The target is a DUF3116 family protein from Brevibacillus.

Target sequence: MSLDYFDQIIKRLSREDLTVLEILRDRQATLAKSSMSMDKLQHESEMSRALLRKTVYRLNANYFIESEANNRNQSYFLTSYGDQALTKIKEIEGGI

Starting antibody Fv, numbered sequentially along each chain: VH: EVQLQESGPSLVKPSQTLSLTCSVTGDSIRIGRVSWIRKFPGNKLEYMGYIDSSGSTYYHPSLKSRISITRDTSKNQHYLQLSSVTTEDTATYYCANRMLSYWGEGTLVTVSA VL: DIVLTQSPATLSVTPGDSVSLSCRASQSVDDYLHWYQQKSHESPRLLIKYADELNSGIPSRFSGSGSGTDFTLSINSVETEDFGMYFCQQDAQRPPTFGGGTKLEIK

Predicted structure:
């Protein structure tokens, strides 16, 4: 993934996207074994279930988070790309 | 490595406004929501409120009429203002991240005539 | 507001002892209960999240259990570095609230 492409994708992240990434980083959910369940993500983000599902689907499709499905539980953890995206968008906001 | 540091006057007179700054340094870009917490004499902790990366705030109901939490994203600084203070507002004030897993060192503010 | 009641207020032990600290909520907080340590002259340190999940970097001698209204923090074989204050905190409902703390001190 080129830096130009990455920067363009980061600028498209919604407030909901950033909220989920931020929660995962703050909870140190950065490995499959430390992934956060949908219930806890919903609790922390204060999103409707439908909105959260759309958000995590979008983030997972862009490799900013990964799913960890154990049985019927859906949980997610932050990838290094998700961490980089959050860092980069904060730099852009700080510069504005 | 994220670091948070509170700063501001250590002494405030009754009826004045207490104003504190939380400076975020190091890996400061990773901090989105900043919470303010205070610890009274006798080890009682109170969650005061937060501001998140969107600028949305939450305030403890008992403080709602007197509290303001703001930020300056270009400076990586967050601000707490508490108006009309009394001696009961004497406490150590902390800023922390969303999870309350990273805390500043705390700053003691004494309200006294 | 949800009131968290911690007991005992003070617990005096010798290094090597195993101890349990209690936190009781005035209404159910499910598993949205977290544990903190605060040593003298230090800021609070998150030990346990969601009742029983050990925070990264916390020694395995710490563990948490419980759900609903009754929660326990256990320290297996207390070390000298463990003395200080321990607080529980809930964020199941706003406002988030803290317990009154348990002081763990050397006998």
């Amino acid at each position: 993934m080129s830096l130009d492409y990455f920067d363009q994708i980061i600028k498209r992240l919604s407030r909901e996207d950033l909220t989920v990434l931020e929660i995962l980083r703050d909870r140190q959910a950065t490995l499959a074994k430390s992934s956060m369940s949908m219930d806890k993500l919903q609790h922390e983000s204060e999103m409707s279930r439908a909105l959260l599902r759309k958000t995590v689907y979008r983030l997972n499709a862009n490799y900013f988070i990964e799913s960890e499905a154990n049985n019927r539980n859906q949980s997610y953890f932050l990838t290094s790309y998700g961490d980089q995206a959050l860092t980069k968008i904060k730099e852009i906001e700080g510069g504005i | 490595e994220v670091q948070l540091q509170e700063s501001g006057p250590s002494l405030v007179k009754p009826s004045q406004t207490l104003s504190l700054t939380c400076s975020v340094t190091g890996d400061s870009i990773r901090i989105g929501r900043v919470s303010w917490i205070r610890k009274f004499p006798g080890n009682k902790l109170e969650y005061m409120g937060y501001i998140d990366s969107s600028g949305s705030t939450y305030y403890h109901p008992s403080l709602k009429s007197r509290i303001s939490i703001t930020r300056d994203t270009s400076k990586n600084q967050h601000y707490l203002q508490l108006s009309s203070v009394t001696t009961e507002d004497t406490a150590t004030y902390y800023c922390a991240n969303r999870m309350l897993s990273y805390w500043g060192e705390g700053t003691l503010v004494t309200v006294s005539a | 507001d949800i009131v968290l009641t911690q007991s005992p207020a003070t617990l005096s032990v010798t290094p090597g002892d195993s101890v349990s600290l209690s936190c009781r909520a005035s209404q159910s907080v499910d598993d949205y209960l977290h544990w903190y340590q605060q040593k003298s002259h230090e800021s609070p340190r998150l030990l346990i999240k969601y009742a029983d999940e050990l925070n990264s970097g916390i020694p395995s001698r710490f563990s948490g259990s419980g759900s609903g209204t009754d929660f326990t923090l256990s320290i297996n074989s207390v070390e000298t570095e463990d003395f200080g204050m321990y607080f529980c905190q809930q964020d199941a409902q706003r406002p988030p609230t803290f317990g009154g703390g348990t002081k763990l001190e050397i006998k």

All structures and outcomes here are computed, so any change in binding is a prediction rather than a measurement.

## Mutant 1

Light-chain Y50 (CDR-L2) rests against target K40. Light-chain D91 (CDR-L3) pairs with target R27 and makes a backbone hydrogen bond with H43, but lies near acidic E44. What do Y50->E and D91->S do together?

Prediction: The modelled interface improves, and this mutant becomes the template, the best design so far. E50 forms salt bridges with target R27 and K40, while S91 keeps the H43 bond. Removing a negative charge beside target E44 may help, though neither mutation is tested alone.

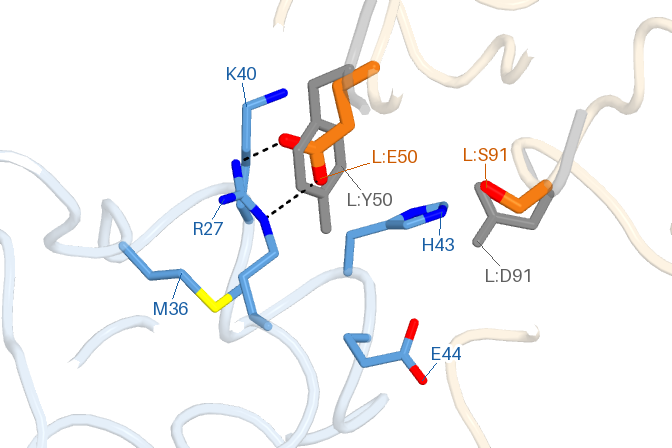
Light-chain Y50->E and D91->S near target R27, K40, H43 and E44, with old side chains gray, new ones orange and target residues blue. Throughout, dashed lines are the polar contacts of just the one model drawn; the text follows the consensus of the predictions, so the two can differ.

## Mutant 2

Light-chain R94 (CDR-L3) forms a salt bridge with target E46. How does R94->S fare?

Prediction: The mutation is predicted to be tolerated, with no clear gain, so the template stays. S94 has no lasting contact. The bridge seems dispensable, perhaps because water competes for charges on a target loop.

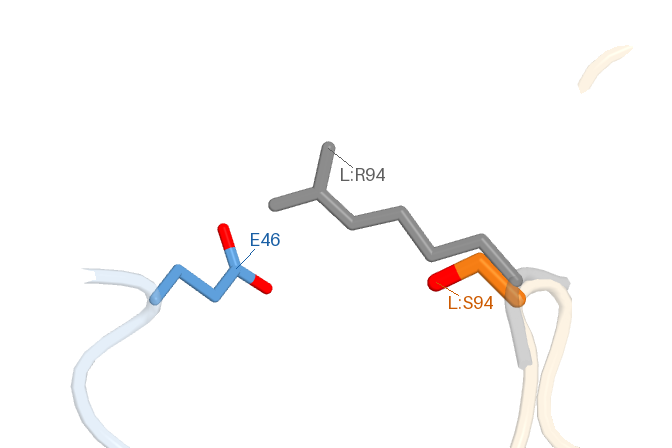
Light-chain R94->S beside target E46.

## Mutant 3

Heavy-chain R30 (CDR-H1) pairs with target E22, which heavy-chain G32 grazes; heavy-chain S101 (CDR-H3) grazes target D26. What follows from R30->S, G32->N and S101->A?

Prediction: The combination is expected to hurt. N32 packs against target E22, but S30 loses the salt bridge and A101 has no stable contact. Light-chain E53 also loses target R27. No single mutation can be blamed.

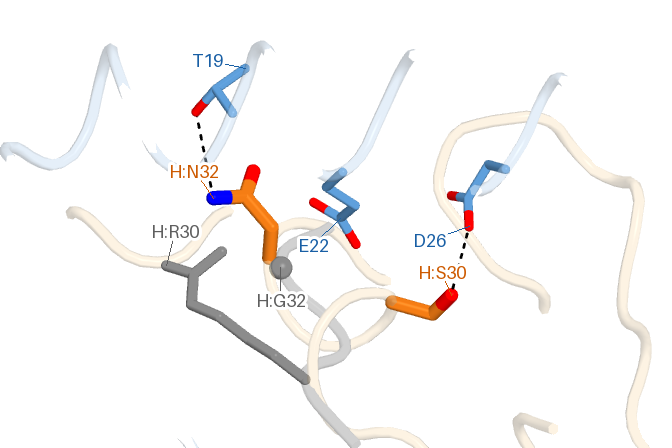
Heavy-chain R30->S and G32->N near target T19, E22 and D26, with the old binder laid onto the new pose.

## Mutant 4

Three heavy-chain residues only brush the target: S28 at T87, R33 at E44 and E46, and N97 at D26. What is the effect of S28->R, R33->K and N97->H?

Prediction: The set is predicted to be severely damaging. No reliable bound structure emerges, so contacts cannot explain why. Lightly touching positions are not necessarily free to change.

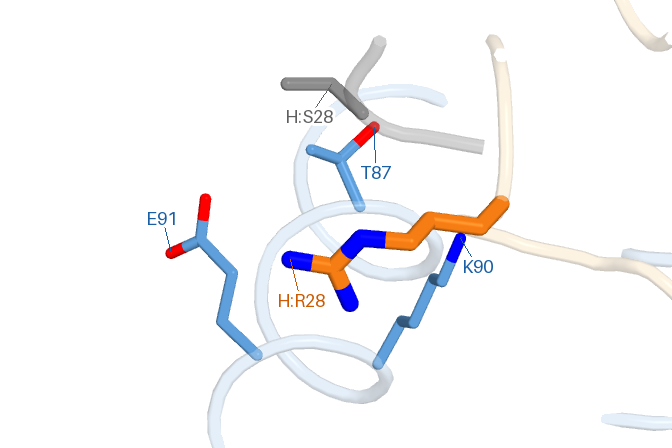
Heavy-chain S28->R near target T87, K90 and E91, with the mutant laid onto the template's pose.

## Mutant 5

Heavy-chain I29 skims target R25 and K90, heavy-chain N97 skims target D26, and light-chain D31 (CDR-L1) pairs with target K40. What about heavy-chain I29->L and N97->W with light-chain D31->M?

Prediction: The modelled interface deteriorates sharply, leaving no trustworthy pose. Tryptophan may crowd the base of CDR-H3, and methionine cannot form a salt bridge, but the cause is unresolved.

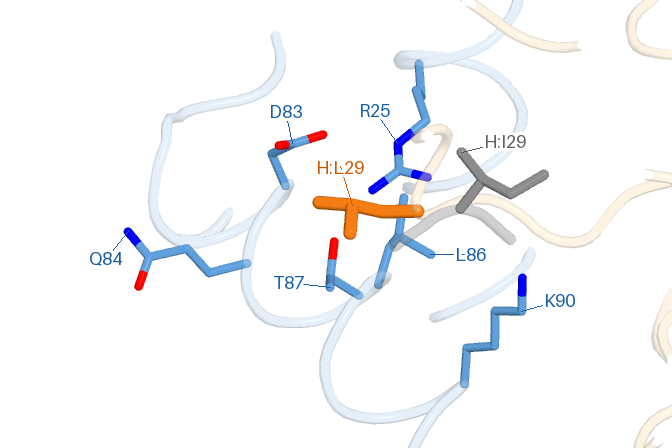
Heavy-chain I29->L near target R25, L86, T87 and K90, with the mutant laid onto the template's pose.

## Mutant 6

Heavy-chain R98 (CDR-H3) lies against target I23 and E44, forming both a salt bridge and a hydrogen bond to the backbone of E44. What does R98->S do?

Prediction: This mutation alone is expected to hurt badly, and the antibody can no longer be placed with confidence. Arginine probably anchors the loop, its long stem packing while its charged tip donates hydrogen bonds. Serine is too short to substitute.

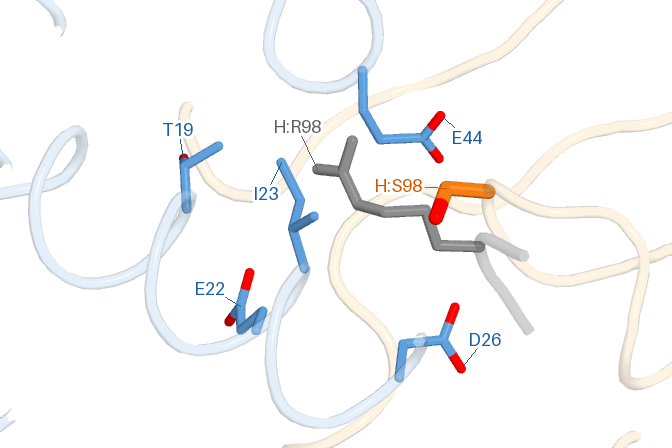
Heavy-chain R98->S among target E22, I23, D26 and E44.

## Mutant 7

Heavy-chain R33 grazes target E44 and E46, heavy-chain R98 holds target I23 and E44, and light-chain E50 bridges target R27 and K40. How do heavy-chain R33->K and R98->K fare with light-chain E50->Y?

Prediction: Together they are predicted to be damaging. K33 only brushes target T19, while Y50 hydrogen-bonds to target R27 and E44. K98 pairs with target E46, abandoning I23 and E44, which suggests that charge alone cannot replace arginine, although this mutation is not isolated.

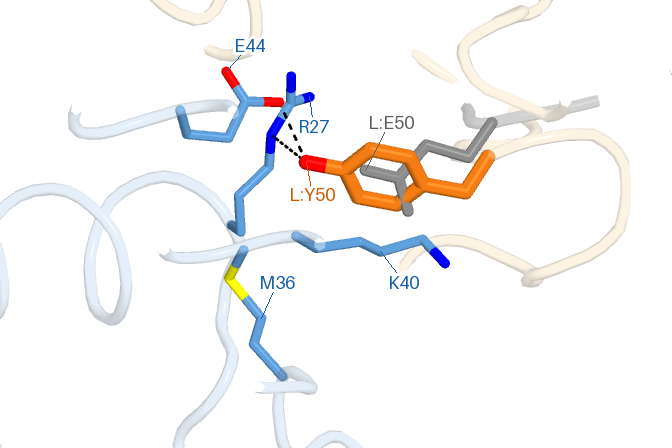
Light-chain E50->Y near target R27, M36, K40 and E44.

## Mutant 8

Heavy-chain R30 pairs with target E22, heavy-chain S53 (CDR-H2) has no lasting contact, and light-chain A92 (CDR-L3) grazes target H43. What comes of heavy-chain R30->I and S53->G with light-chain A92->K?

Prediction: The trio is predicted to be advantageous and becomes the template. I30, G53 and K92 only skim target R25, R15 and H43, respectively. However, heavy-chain I29 now packs against target K90, and heavy-chain N97 hydrogen-bonds to target D26. The benefit may come from neighbouring residues settling better.

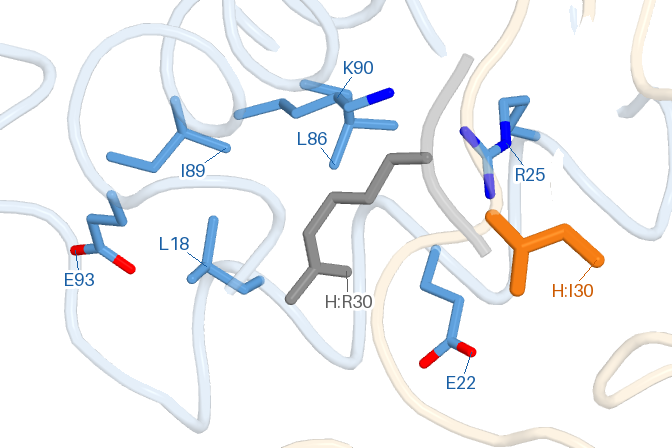
Heavy-chain R30->I near target E22, R25, L86 and K90.

## Mutant 9

Heavy-chain R33 makes a backbone hydrogen bond with target E22, heavy-chain S54 brushes target R15, and light-chain E53 (CDR-L2) pairs with target R27. What happens with heavy-chain R33->F and S54->L plus light-chain E53->W?

Prediction: The modelled interface deteriorates. L54 packs against target R15 and W53 against target S34, while F33 makes no stable contact. The new packing apparently cannot offset the losses, which include the E53 salt bridge and heavy-chain N97's bond to target D26.

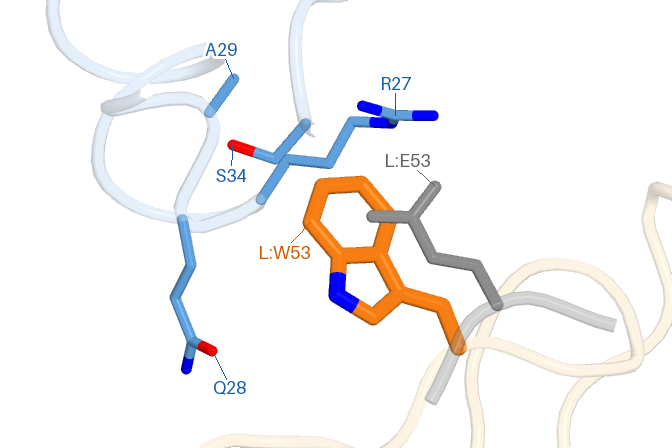
Light-chain E53->W near target R27, Q28 and S34.

## Mutant 10

Heavy-chain I29 contacts target R25 and K90, heavy-chain Y50 (CDR-H2) grazes target E46, and light-chain E53 pairs with target R27. How do heavy-chain I29->L and Y50->R fare alongside light-chain E53->D?

Prediction: These mutations are expected to hurt. The antibody shifts, R50 gains a salt bridge with target E46, and L29 merely brushes target E22. D53 loses contact, perhaps because aspartate is one carbon shorter. The shift also brings heavy-chain R71 near like-charged target R15.

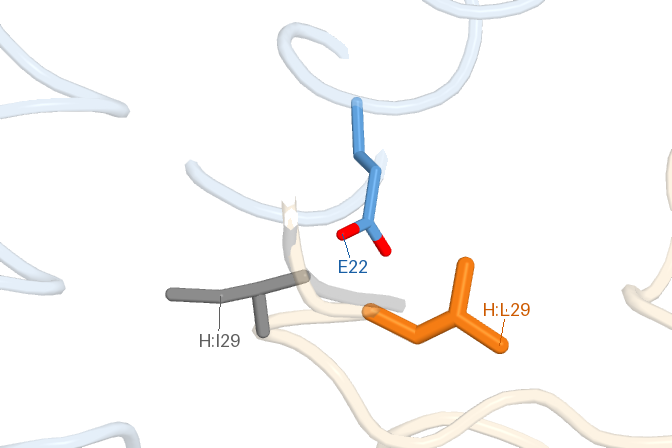
Heavy-chain I29->L near target E22, with the old binder laid onto the new pose.

## Mutant 11

Light-chain E50 forms salt bridges with target R27 and K40. What does E50->Y do by itself?

Prediction: Restoring tyrosine is expected to help, and it enters the template. Its ring packs against target R27, M36 and K40, and it hydrogen-bonds to R27 and E44. Packing combined with hydrogen bonding seems to outweigh charge pairing here. In hindsight, mutant 1 may owe its gain to light-chain D91->S, though the background differs.

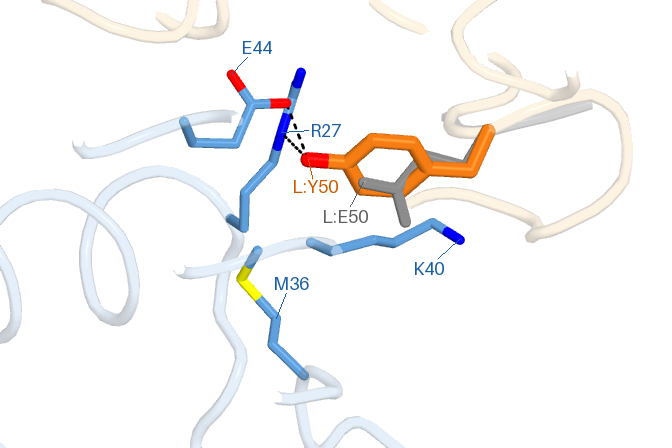
Light-chain E50->Y among target R27, M36, K40 and E44.

## Mutant 12

Heavy-chain M99 (CDR-H3) nestles against target I23, D26, R27 and E44, with backbone hydrogen bonds to D26 and R27. What is the effect of M99->D?

Prediction: The modelled interface deteriorates greatly. D99 pairs with target R27 but sits near acidic D26, and heavy-chain N97 and R98 lose contacts. Repulsion and lost nonpolar packing probably outweigh the new bridge.

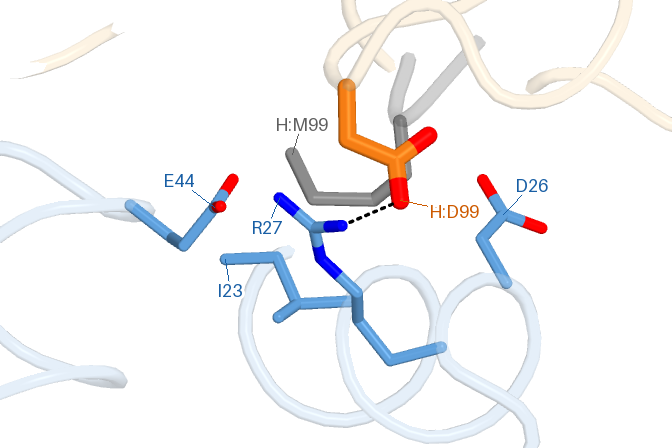
Heavy-chain M99->D among target I23, D26, R27 and E44.

## Mutant 13

Light-chain K49, in the framework, hydrogen-bonds to the backbone of target R27, and light-chain S91 has a backbone bond with target H43. What do K49->D and S91->Q do?

Prediction: The pair is predicted to be tolerated without advantage, so the template is unchanged. D49 forms a salt bridge with target R27, and Q91 adds a hydrogen bond to it. The pose moves, and heavy-chain R33 and N97 lose polar contacts, which may cancel the gains.

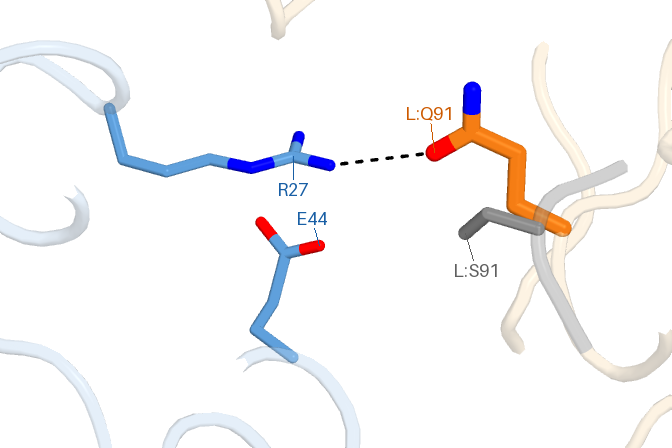
Light-chain S91->Q near target R27 and E44.

## Mutant 14

Heavy-chain I31 (CDR-H1) packs against target L86, heavy-chain R98 engages target E22, I23, D26 and E44, and light-chain Y32 (CDR-L1) rests on target K40 and H43. What about heavy-chain I31->M and R98->H with light-chain Y32->L?

Prediction: The combination is predicted to be highly damaging. M31 reaches target R15, L18 and E22, but H98 retains only the bond to target E44's backbone, and L32 only target H43. Given mutant 6, losing the arginine is a likely contributor.

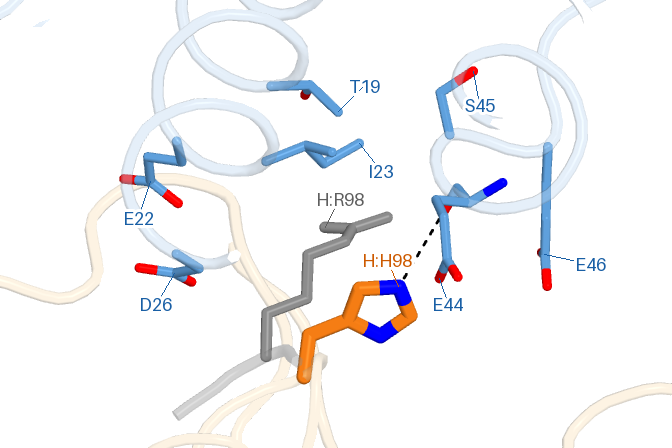
Heavy-chain R98->H near target E22, I23, D26 and E44.

## Mutant 15

Heavy-chain I29 leans on target K90, light-chain Y32 on target K40 and H43, and light-chain R94 pairs with target E46. How do heavy-chain I29->W and light-chain Y32->D and R94->L fare?

Prediction: They are expected to hurt severely, and no dependable pose is found. Since R94 looked dispensable in mutant 2, the bulk of W29 or the loss of the Y32 ring is more suspect.

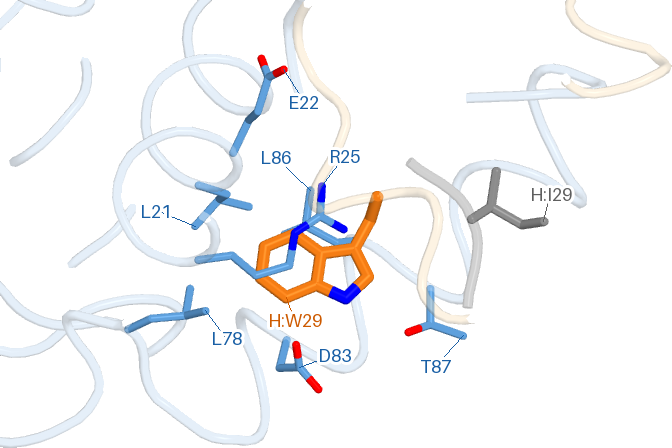
Heavy-chain I29->W near target R25, D83, L86 and T87, with the mutant laid onto the template's pose.

## Mutant 16

Heavy-chain R33 bonds with target E22 and E46, light-chain Y32 covers target K40 and H43, and light-chain H34 (CDR-L1) hydrogen-bonds to target R27. What follows from heavy-chain R33->Y with light-chain Y32->H and H34->N?

Prediction: The modelled interface deteriorates markedly. Y33 and N34 make no lasting contact, and H32 keeps only target H43. The smaller light-chain residues may leave target K40 and R27 poorly supported, though their separate effects are unknown.

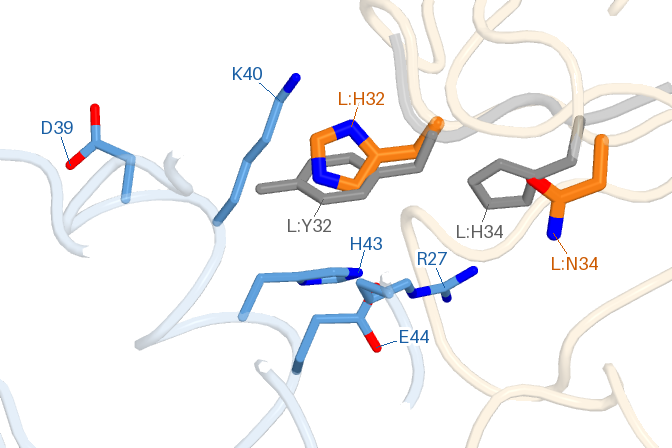
Light-chain Y32->H and H34->N near target R27, K40, H43 and E44.

## Mutant 17

Heavy-chain R33 bonds with target E22 and E46, heavy-chain M99 packs against target I23, D26, R27 and E44, and light-chain S91 has a backbone bond with target H43. What do heavy-chain R33->F and M99->I do with light-chain S91->N?

Prediction: The set is predicted to be advantageous and becomes the template. F33 has no stable contact, I99 still packs against target D26 and R27, and N91 adds a hydrogen bond to target E44. CDR-H1 gains backbone bonds with target E22 and R25. The neutral amide plausibly suits E44 better than the original aspartate, but credit cannot be divided.

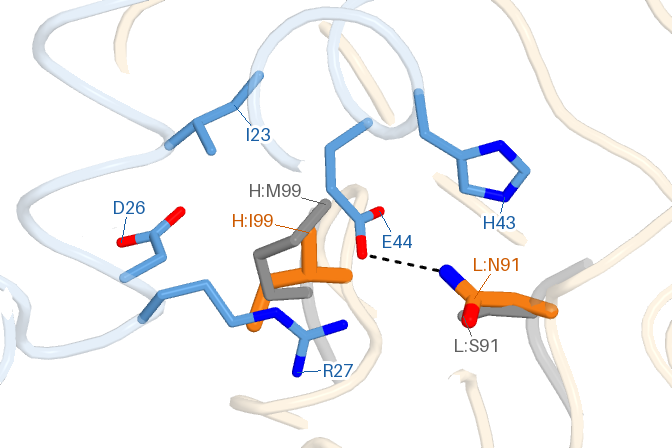
Heavy-chain M99->I and light-chain S91->N near target I23, D26, R27, H43 and E44.

## What the target wants

Mutant 17 is the best design overall, predicted to be far better than the start. It carries heavy-chain R30->I, R33->F, S53->G and M99->I, and light-chain D91->N and A92->K.

Final sequence: VH: EVQLQESGPSLVKPSQTLSLTCSVTGDSIIIGFVSWIRKFPGNKLEYMGYIDGSGSTYYHPSLKSRISITRDTSKNQHYLQLSSVTTEDTATYYCANRILSYWGEGTLVTVSA VL: DIVLTQSPATLSVTPGDSVSLSCRASQSVDDYLHWYQQKSHESPRLLIKYADELNSGIPSRFSGSGSGTDFTLSINSVETEDFGMYFCQQNKQRPPTFGGGTKLEIK

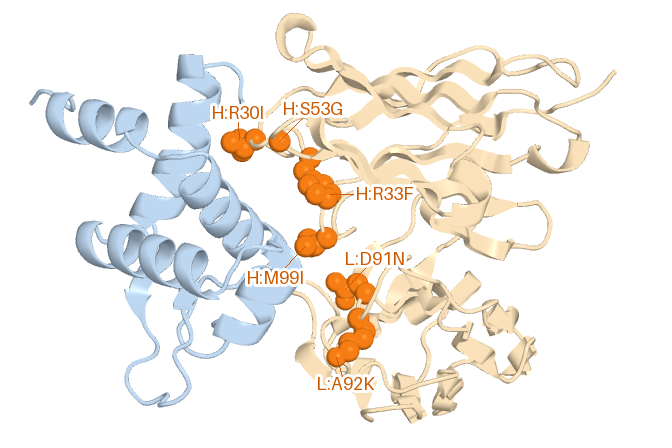
The final complex, with the target pale blue, the binder pale orange and side chains that differ from the start as orange spheres.

The predictions most clearly favor arginine at heavy-chain 98, against target I23 and the E44 backbone, and a nonpolar residue at heavy-chain 99, against target D26 and R27. Light-chain 50 does better with tyrosine, which packs against target R27 and K40 and hydrogen-bonds to R27 and E44.

Evidence from combined mutations also favors a neutral polar residue at light-chain 91 near target H43 and E44, tyrosine at light-chain 32, and the light-chain acids D31 and E53 near target K40. On the heavy chain, it favors isoleucines at 29 to 31, along target L18, T19, L86 and K90, and asparagine at 97 for target D26.

The predictions argue against replacing heavy-chain R98, placing an acid beside target D26, or trading packing for a salt bridge, since several mutants gain such a bridge yet fare worse.